Engineer: The target is elongation factor 1-beta from Cuniculiplasma: MADVAITFSVLPEESDSDLNQMSEKIKGSLKDQCRISNLEIKEIAFGLKKISLEVVVRDDEGQQDKIEEILRGISGVGQVDAEDMSLV
The starting binder is a nanobody, numbered sequentially rather than by an antibody scheme: QVKLEESGGGLVQAGGSLRLSCAASERTVSNYAMAWFRQAPGAEREFVAVIGSNGKLTYYADSVKGRFTISRDNAKVTVYLQMNNLKREDTAVYFCAVQVGKSLRLYPEDFDYWGQGTQVTVSS

Backbone model:
């Protein structure tokens, strides 16, 4: 069974949100669900920032949706998009 | 083809309020971020506010934060801009815009569909 890397963009509800705190919430929420291979805070425009999150999961049906549901459930998260998926 | 129609503009005294509406012709617009931009005479079009598809993400330009509120009604495929405590520098044509199929960016060139604009004039 192959693993896949999925890259998510995680944007806060408000532009002045504490993204370091949100990053820690993400790590806690995914601790027993998947491996986080990368987590970065990136600028998107005009001083606005997002979290770029790469996770590794088994290539099973529904894994992306499960991770998205967990991320969208974190307090302060406004939008989650899956941007890329590749075999590892 | 997505069409966007703004309404609610007009003349208002400083300190007053207006509510702008923007209705979309296609139900699929409810899946995308919608934004308001404005353009004063002789200026470039500037970002005012954006709302994500599910309504949880709301970002505002610093010049309007605390005074303007963006909201949406996906059943009506409509975005609103409640403008309170209006100032003379808020005088502009206000445009509704939609960004399709990519990570959120707030430059005008990143938006795919635009309305015709509605004039807001704030008098002293």
How does it sit?

Analyst: Every structure and binding effect here is computed, not measured. In the binder's CDR2, Lys56 forms a salt bridge with target Glu13, Leu57 rests on target Leu11 and Gly78, Thr58 pairs backbones with target Glu13, and Tyr59 lies along the target's Pro12 to Ser15 stretch. In CDR3, Ser103 hydrogen-bonds to target Glu83, while Leu104, Leu106 and Tyr107 together cover target Leu11, Ala45, Phe46 and Leu48.

Engineer: If the starting design acquires S53K/S103N, which way does binding move?

Analyst: Upward, most likely, making this the running best. Binder Lys53 gains a salt bridge with target Asp81, and binder Asn103 hydrogen-bonds to target Ser9 while staying against Glu83. A positive charge plausibly suits this acidic strand, though either change could be responsible.

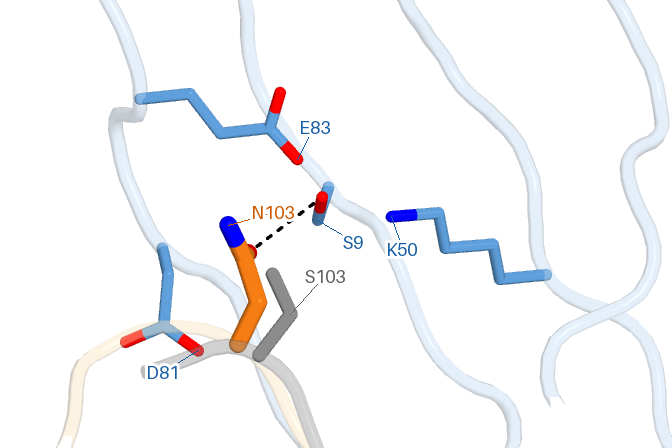
S103N near target Ser9 and Glu83, with the old side chain gray, the new orange and target residues blue. Here and below, any dashes link polar atoms that lie close in one sampled model; a bond that most other predictions lack is treated as absent in the text.

Engineer: What does L57H/N103D/L104W do to predicted affinity?

Analyst: It falls sharply, with no reliable pose. Both binder leucines touch target Leu11, so a polar ring and a bulky one may disrupt that hydrophobic contact.

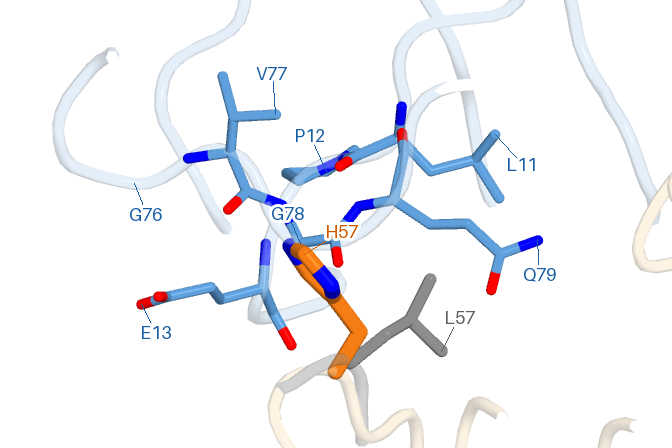
L57H overlaid on the earlier pose, near target Leu11 and Gly78.

Engineer: Is G52E/L57Y a poorer binder than the running best?

Analyst: Yes, far poorer in the prediction, and its placement is uncertain. Binder Gly52 grazes target Gln79, near Leu57's contact with target Gly78, so larger side chains may not fit.

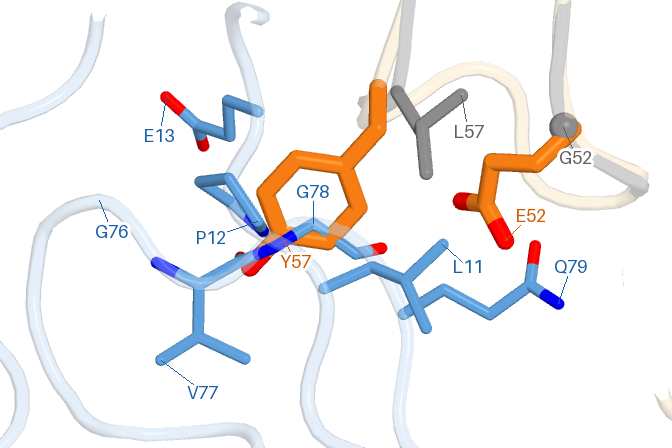
G52E/L57Y overlaid on the earlier pose, near target Leu11 and Gln79.

Engineer: Where would N54H move binding?

Analyst: Probably nowhere, so binder Asn54 stays. Its hydrogen bond to the backbone of target Gly78 disappears and histidine finds no lasting partner, suggesting that bond contributes little.

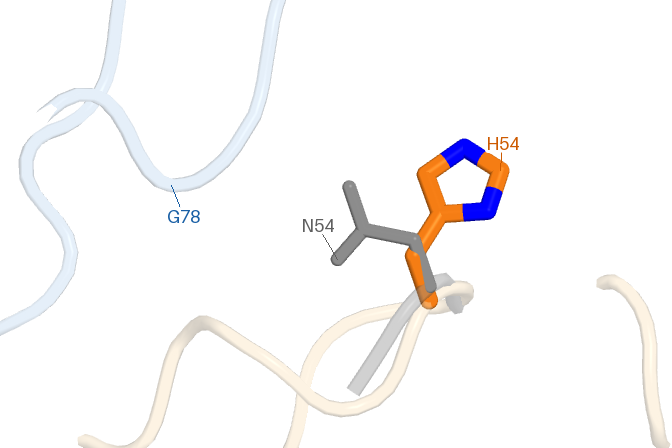
N54H beside target Gly78.

Engineer: Describe predicted affinity after T58R.

Analyst: It rises, and the change is kept. Binder Arg58 makes the same backbone hydrogen bond with target Glu13 as threonine, so the contacts don't explain the gain. Attraction to that acidic loop is one possibility.

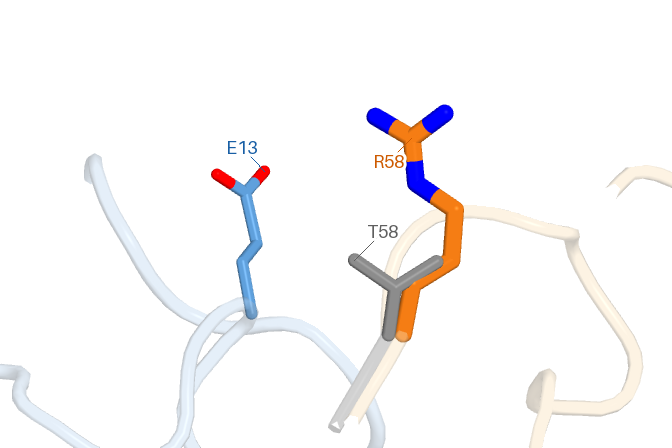
T58R beside target Glu13.

Engineer: Does G52N/N54G/L57I bind less well than the running best?

Analyst: Yes, it is predicted to. Binder Asn52 hydrogen-bonds to target Gln79, and Ile57 touches it too, but Gly54 loses its contact. The binder's Lys53 salt bridge and Arg58 backbone bond also vanish, suggesting CDR2 sits less well overall.

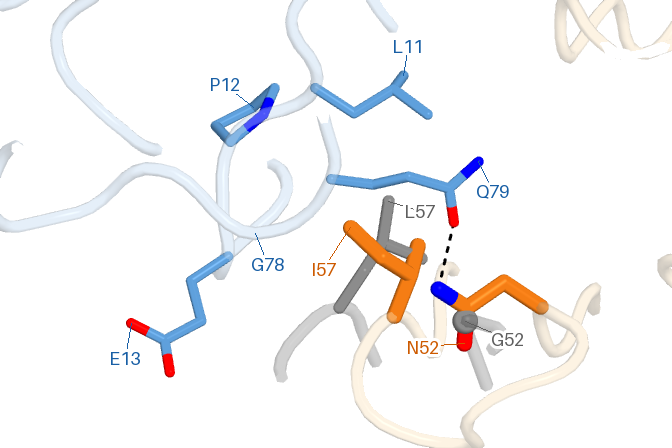
G52N/L57I near target Leu11, Gly78 and Gln79.

Engineer: Suppose the running best acquires R58Y/Y107S. Which way does binding go?

Analyst: Steeply downward, most likely, with no dependable pose. The binder gives up a positive charge near target Glu13 and a ring against target Ala45; either loss could matter.

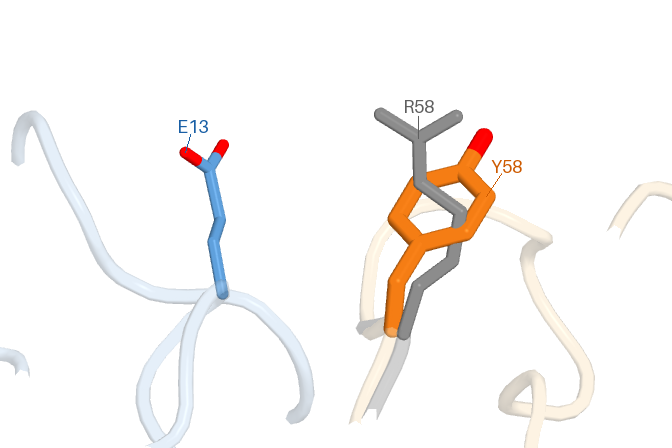
R58Y beside target Glu13.

Engineer: How does predicted affinity respond to L106I?

Analyst: It holds steady, so leucine stays. Isoleucine keeps the contact with target Leu48 and adds Ala45, while binder Asn103 loses its hydrogen bond, which in the running best goes to target Lys50. A similarly sized aliphatic side chain seems acceptable.

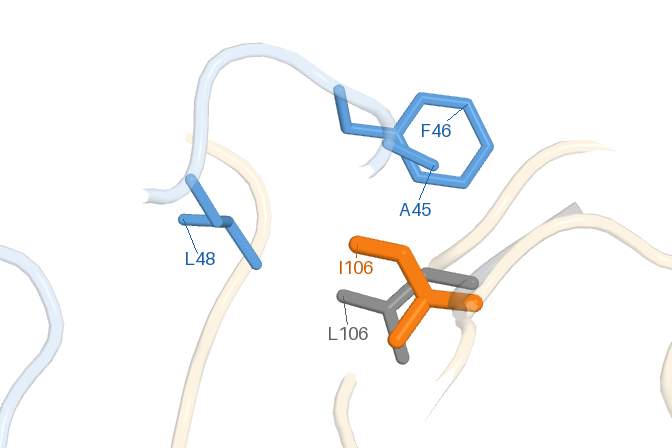
L106I near target Ala45, Phe46 and Leu48.

Engineer: Is N103G/L106A a poorer binder?

Analyst: Yes, predicted to be much poorer, without a trustworthy pose. Glycine has no side chain to bond with target Lys50, and alanine offers target Leu48 little surface, so CDR3 may lose its grip.

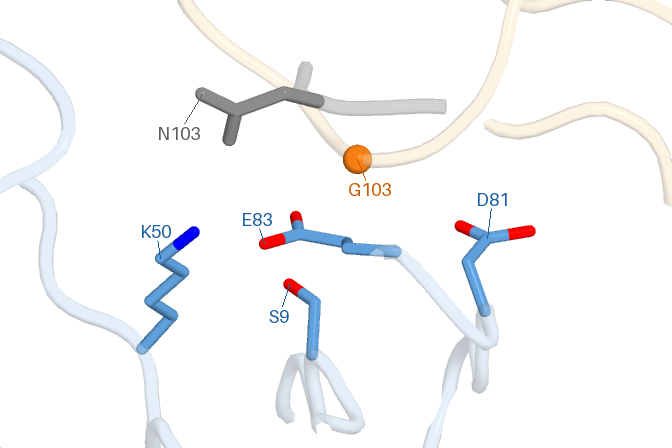
N103G near target Lys50 and Glu83.

Engineer: Which direction would K53S/L57F take binding?

Analyst: Far downward, most likely, and the pose is unresolved. Serine cannot keep the salt bridge to target Asp81, and phenylalanine may be too large for leucine's place against target Leu11 and Gly78.

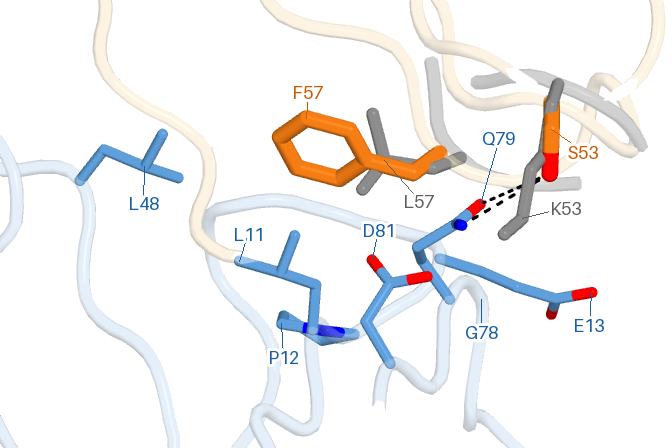
K53S/L57F near target Leu11, Gly78 and Asp81.

Engineer: What happens to predicted affinity with Y59F?

Analyst: It stays level, and the change is dropped. Without its hydroxyl, the ring loses the hydrogen bond to target Pro12's backbone and lies against target Ser15, Phe46 and Leu48. Binder Lys53 gains a backbone bond to target Gln79, and binder Lys65 trades a salt bridge with target Asp16 for a hydrogen bond to Ser15. These shifts may cancel.

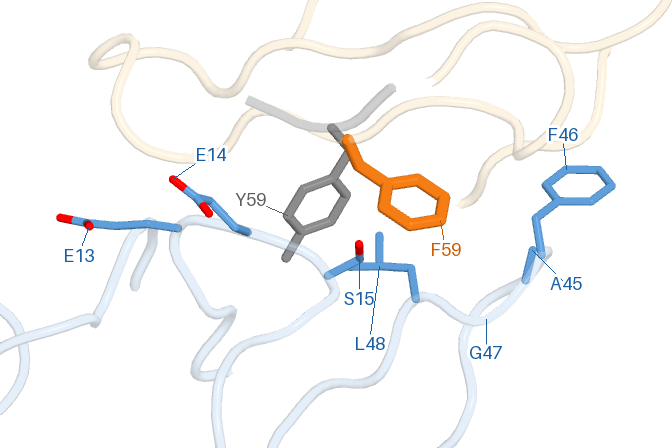
Y59F near target Ser15, Phe46 and Leu48.

Engineer: Is G52D/Y59K weaker than the running best?

Analyst: Yes, far weaker as modelled, with no convincing placement. Aspartate adds bulk and charge near target Gln79, while lysine replaces a ring lying along the target's Glu13 loop. This trial cannot separate the effects.

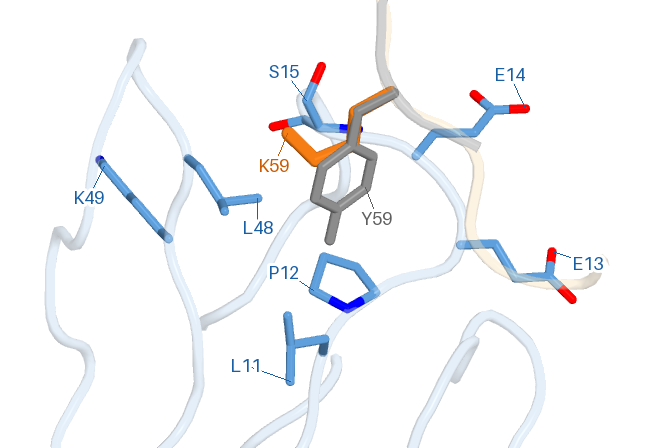
Y59K overlaid on the earlier pose, near target Pro12, Glu13 and Leu48.

Engineer: If the running best takes on N54H/Y59T, where does binding go?

Analyst: Strongly upward, most likely, and both changes carry forward. Binder position 54 exchanges its bond to target Gly78 for packing against helical Arg72, while binder Thr59 leaves the loop and touches only target Leu48. Binder Lys53 adds a backbone bond to target Gln79, Leu106 moves from target Leu48 to Ile44, and binder Lys65 and Lys102 lose contacts. Since N54H alone is neutral in the earlier design, the smaller threonine may let the binder settle differently, but Y59T is never tested alone.

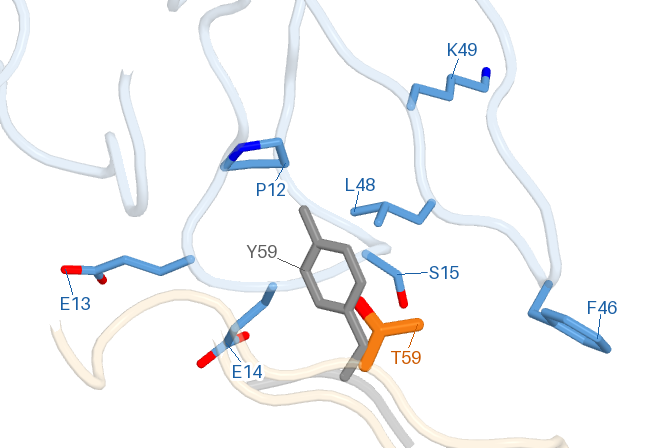
Y59T near target Pro12, Ser15 and Leu48.

Engineer: Describe the effect of G52R on predicted affinity.

Analyst: It drops steeply, and no credible pose emerges. This trial isolates binder position 52, where glycine only brushes target Gln79. Its value probably lies in taking up little room or permitting a particular backbone shape.

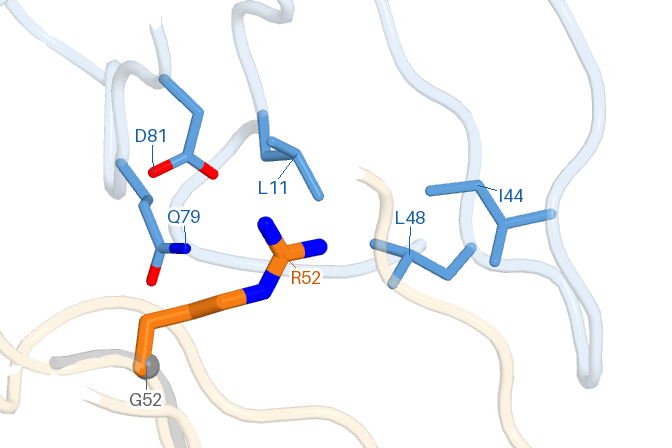
G52R overlaid on the earlier pose, near target Leu11, Gln79 and Asp81.

Engineer: Does L57V/N103G make a poorer binder?

Analyst: Yes, a far poorer one is predicted, with its position unsettled. Valine may fall short of leucine's reach across target Leu11, Gly78 and Gln79, and glycine removes the amide that meets target Lys50 and Glu83.

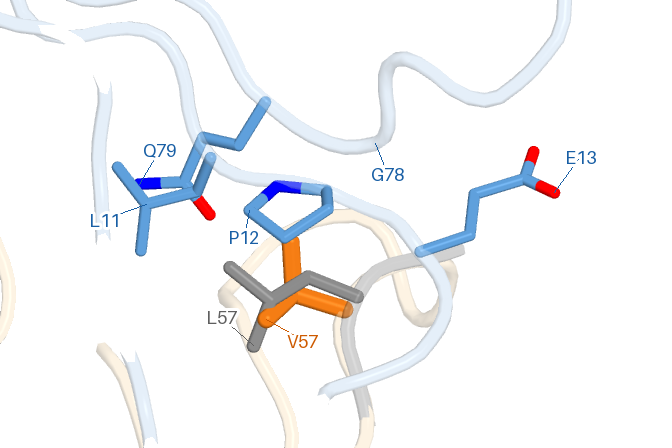
L57V near target Leu11, Gly78 and Gln79.

Engineer: Where would binding head with K53F/R58Y?

Analyst: Sharply downward, most likely, without a reliable pose. Aromatic rings replace positive charges near target Asp81 and Glu13, which rules out the Asp81 salt bridge and presumably weakens attraction to this acidic surface.

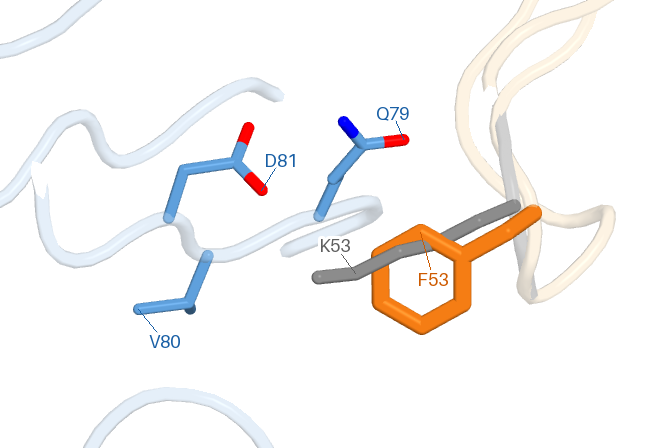
K53F overlaid on the earlier pose, near target Gln79 and Asp81.

Engineer: How does N31T/G101S/R105Q affect predicted affinity?

Analyst: It rises, and all three join the running best. Binder positions 31 and 101 have no persistent target contact before or after, and position 105 only skims target Ile44 either way. The contacts leave this gain unexplained.

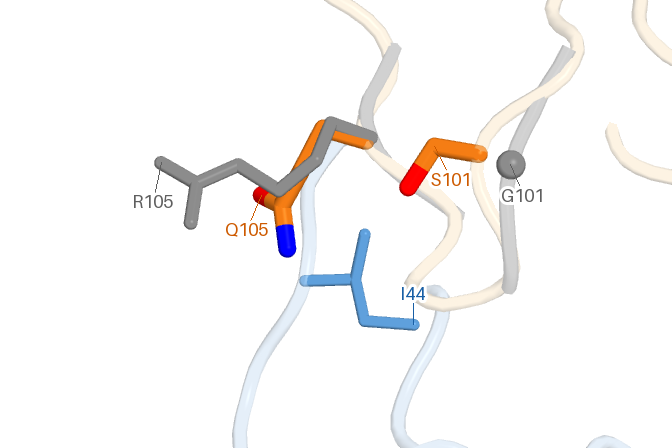
G101S/R105Q with target Ile44.

Engineer: Is N103D/L104E poorer than the running best?

Analyst: Yes, by a wide predicted margin, and it cannot be placed with confidence. Aspartate may be repelled by target Glu83 despite nearby Lys50, and glutamate puts a charge where leucine covers hydrophobic target Leu11.

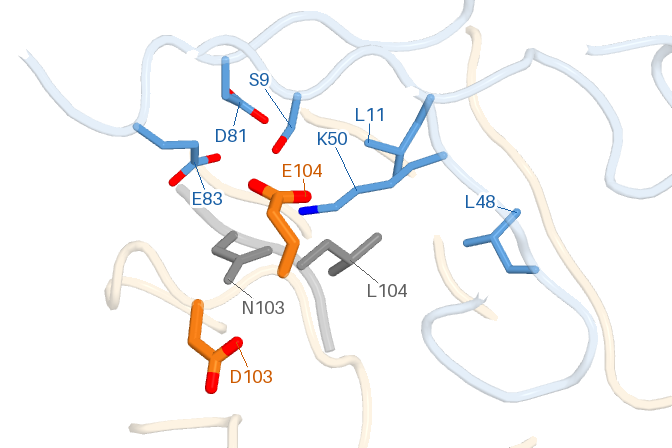
N103D/L104E near target Leu11, Lys50 and Glu83.

Engineer: With G52N/L106F, which way would binding move?

Analyst: Far downward, most likely. Binder Phe106 keeps leucine's contacts with target Ile44, Ala45 and Phe46 and adds Leu48, while Asn52 only grazes target Gly78 and Gln79. But the pose shifts, and binder Lys53 loses its hold on target Gln79 and Asp81. That salt bridge also breaks in the other G52N trial, casting suspicion on the asparagine.

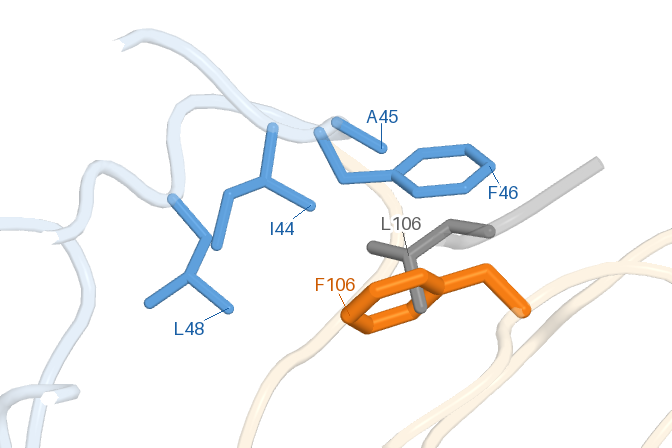
L106F near target Ile44, Ala45, Phe46 and Leu48.

Engineer: Which design is best overall?

Analyst: The one carrying N31T/S53K/N54H/T58R/Y59T/G101S/S103N/R105Q, which has a confidently modelled interface and is predicted to bind far better than the start: QVKLEESGGGLVQAGGSLRLSCAASERTVSTYAMAWFRQAPGAEREFVAVIGKHGKLRTYADSVKGRFTISRDNAKVTVYLQMNNLKREDTAVYFCAVQVSKNLQLYPEDFDYWGQGTQVTVSS

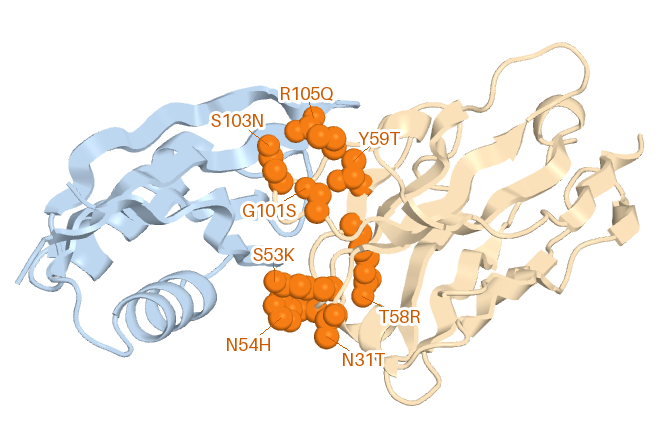
The final complex, with the target pale blue, the binder pale orange and side chains differing from the start as orange spheres.

Engineer: What does this target want from a binder?

Analyst: The predictions favor hydrophobic packing flanked by positive and polar side chains. Binder Leu57 and Leu104 cover target Leu11, while binder Leu106, Tyr107 and framework Phe47 cover the target's Ile44 to Phe46 patch; isoleucine appears tolerable at binder position 106. Around them, binder Lys53 pairs with target Asp81, Arg58 bonds through its backbone to target Glu13, and Asn103 bonds to target Lys50. Binder His54, against target Arg72, is favored together with a small threonine at 59.

They also favor keeping the binder's Gly52, and avoiding replacements for Leu57, acidic residues at 103 and 104, trimmed CDR3 contact residues, and loss of positive charge at 53 or 58. Apart from Gly52, those cautions rest mainly on combined changes, so each position's share is uncertain.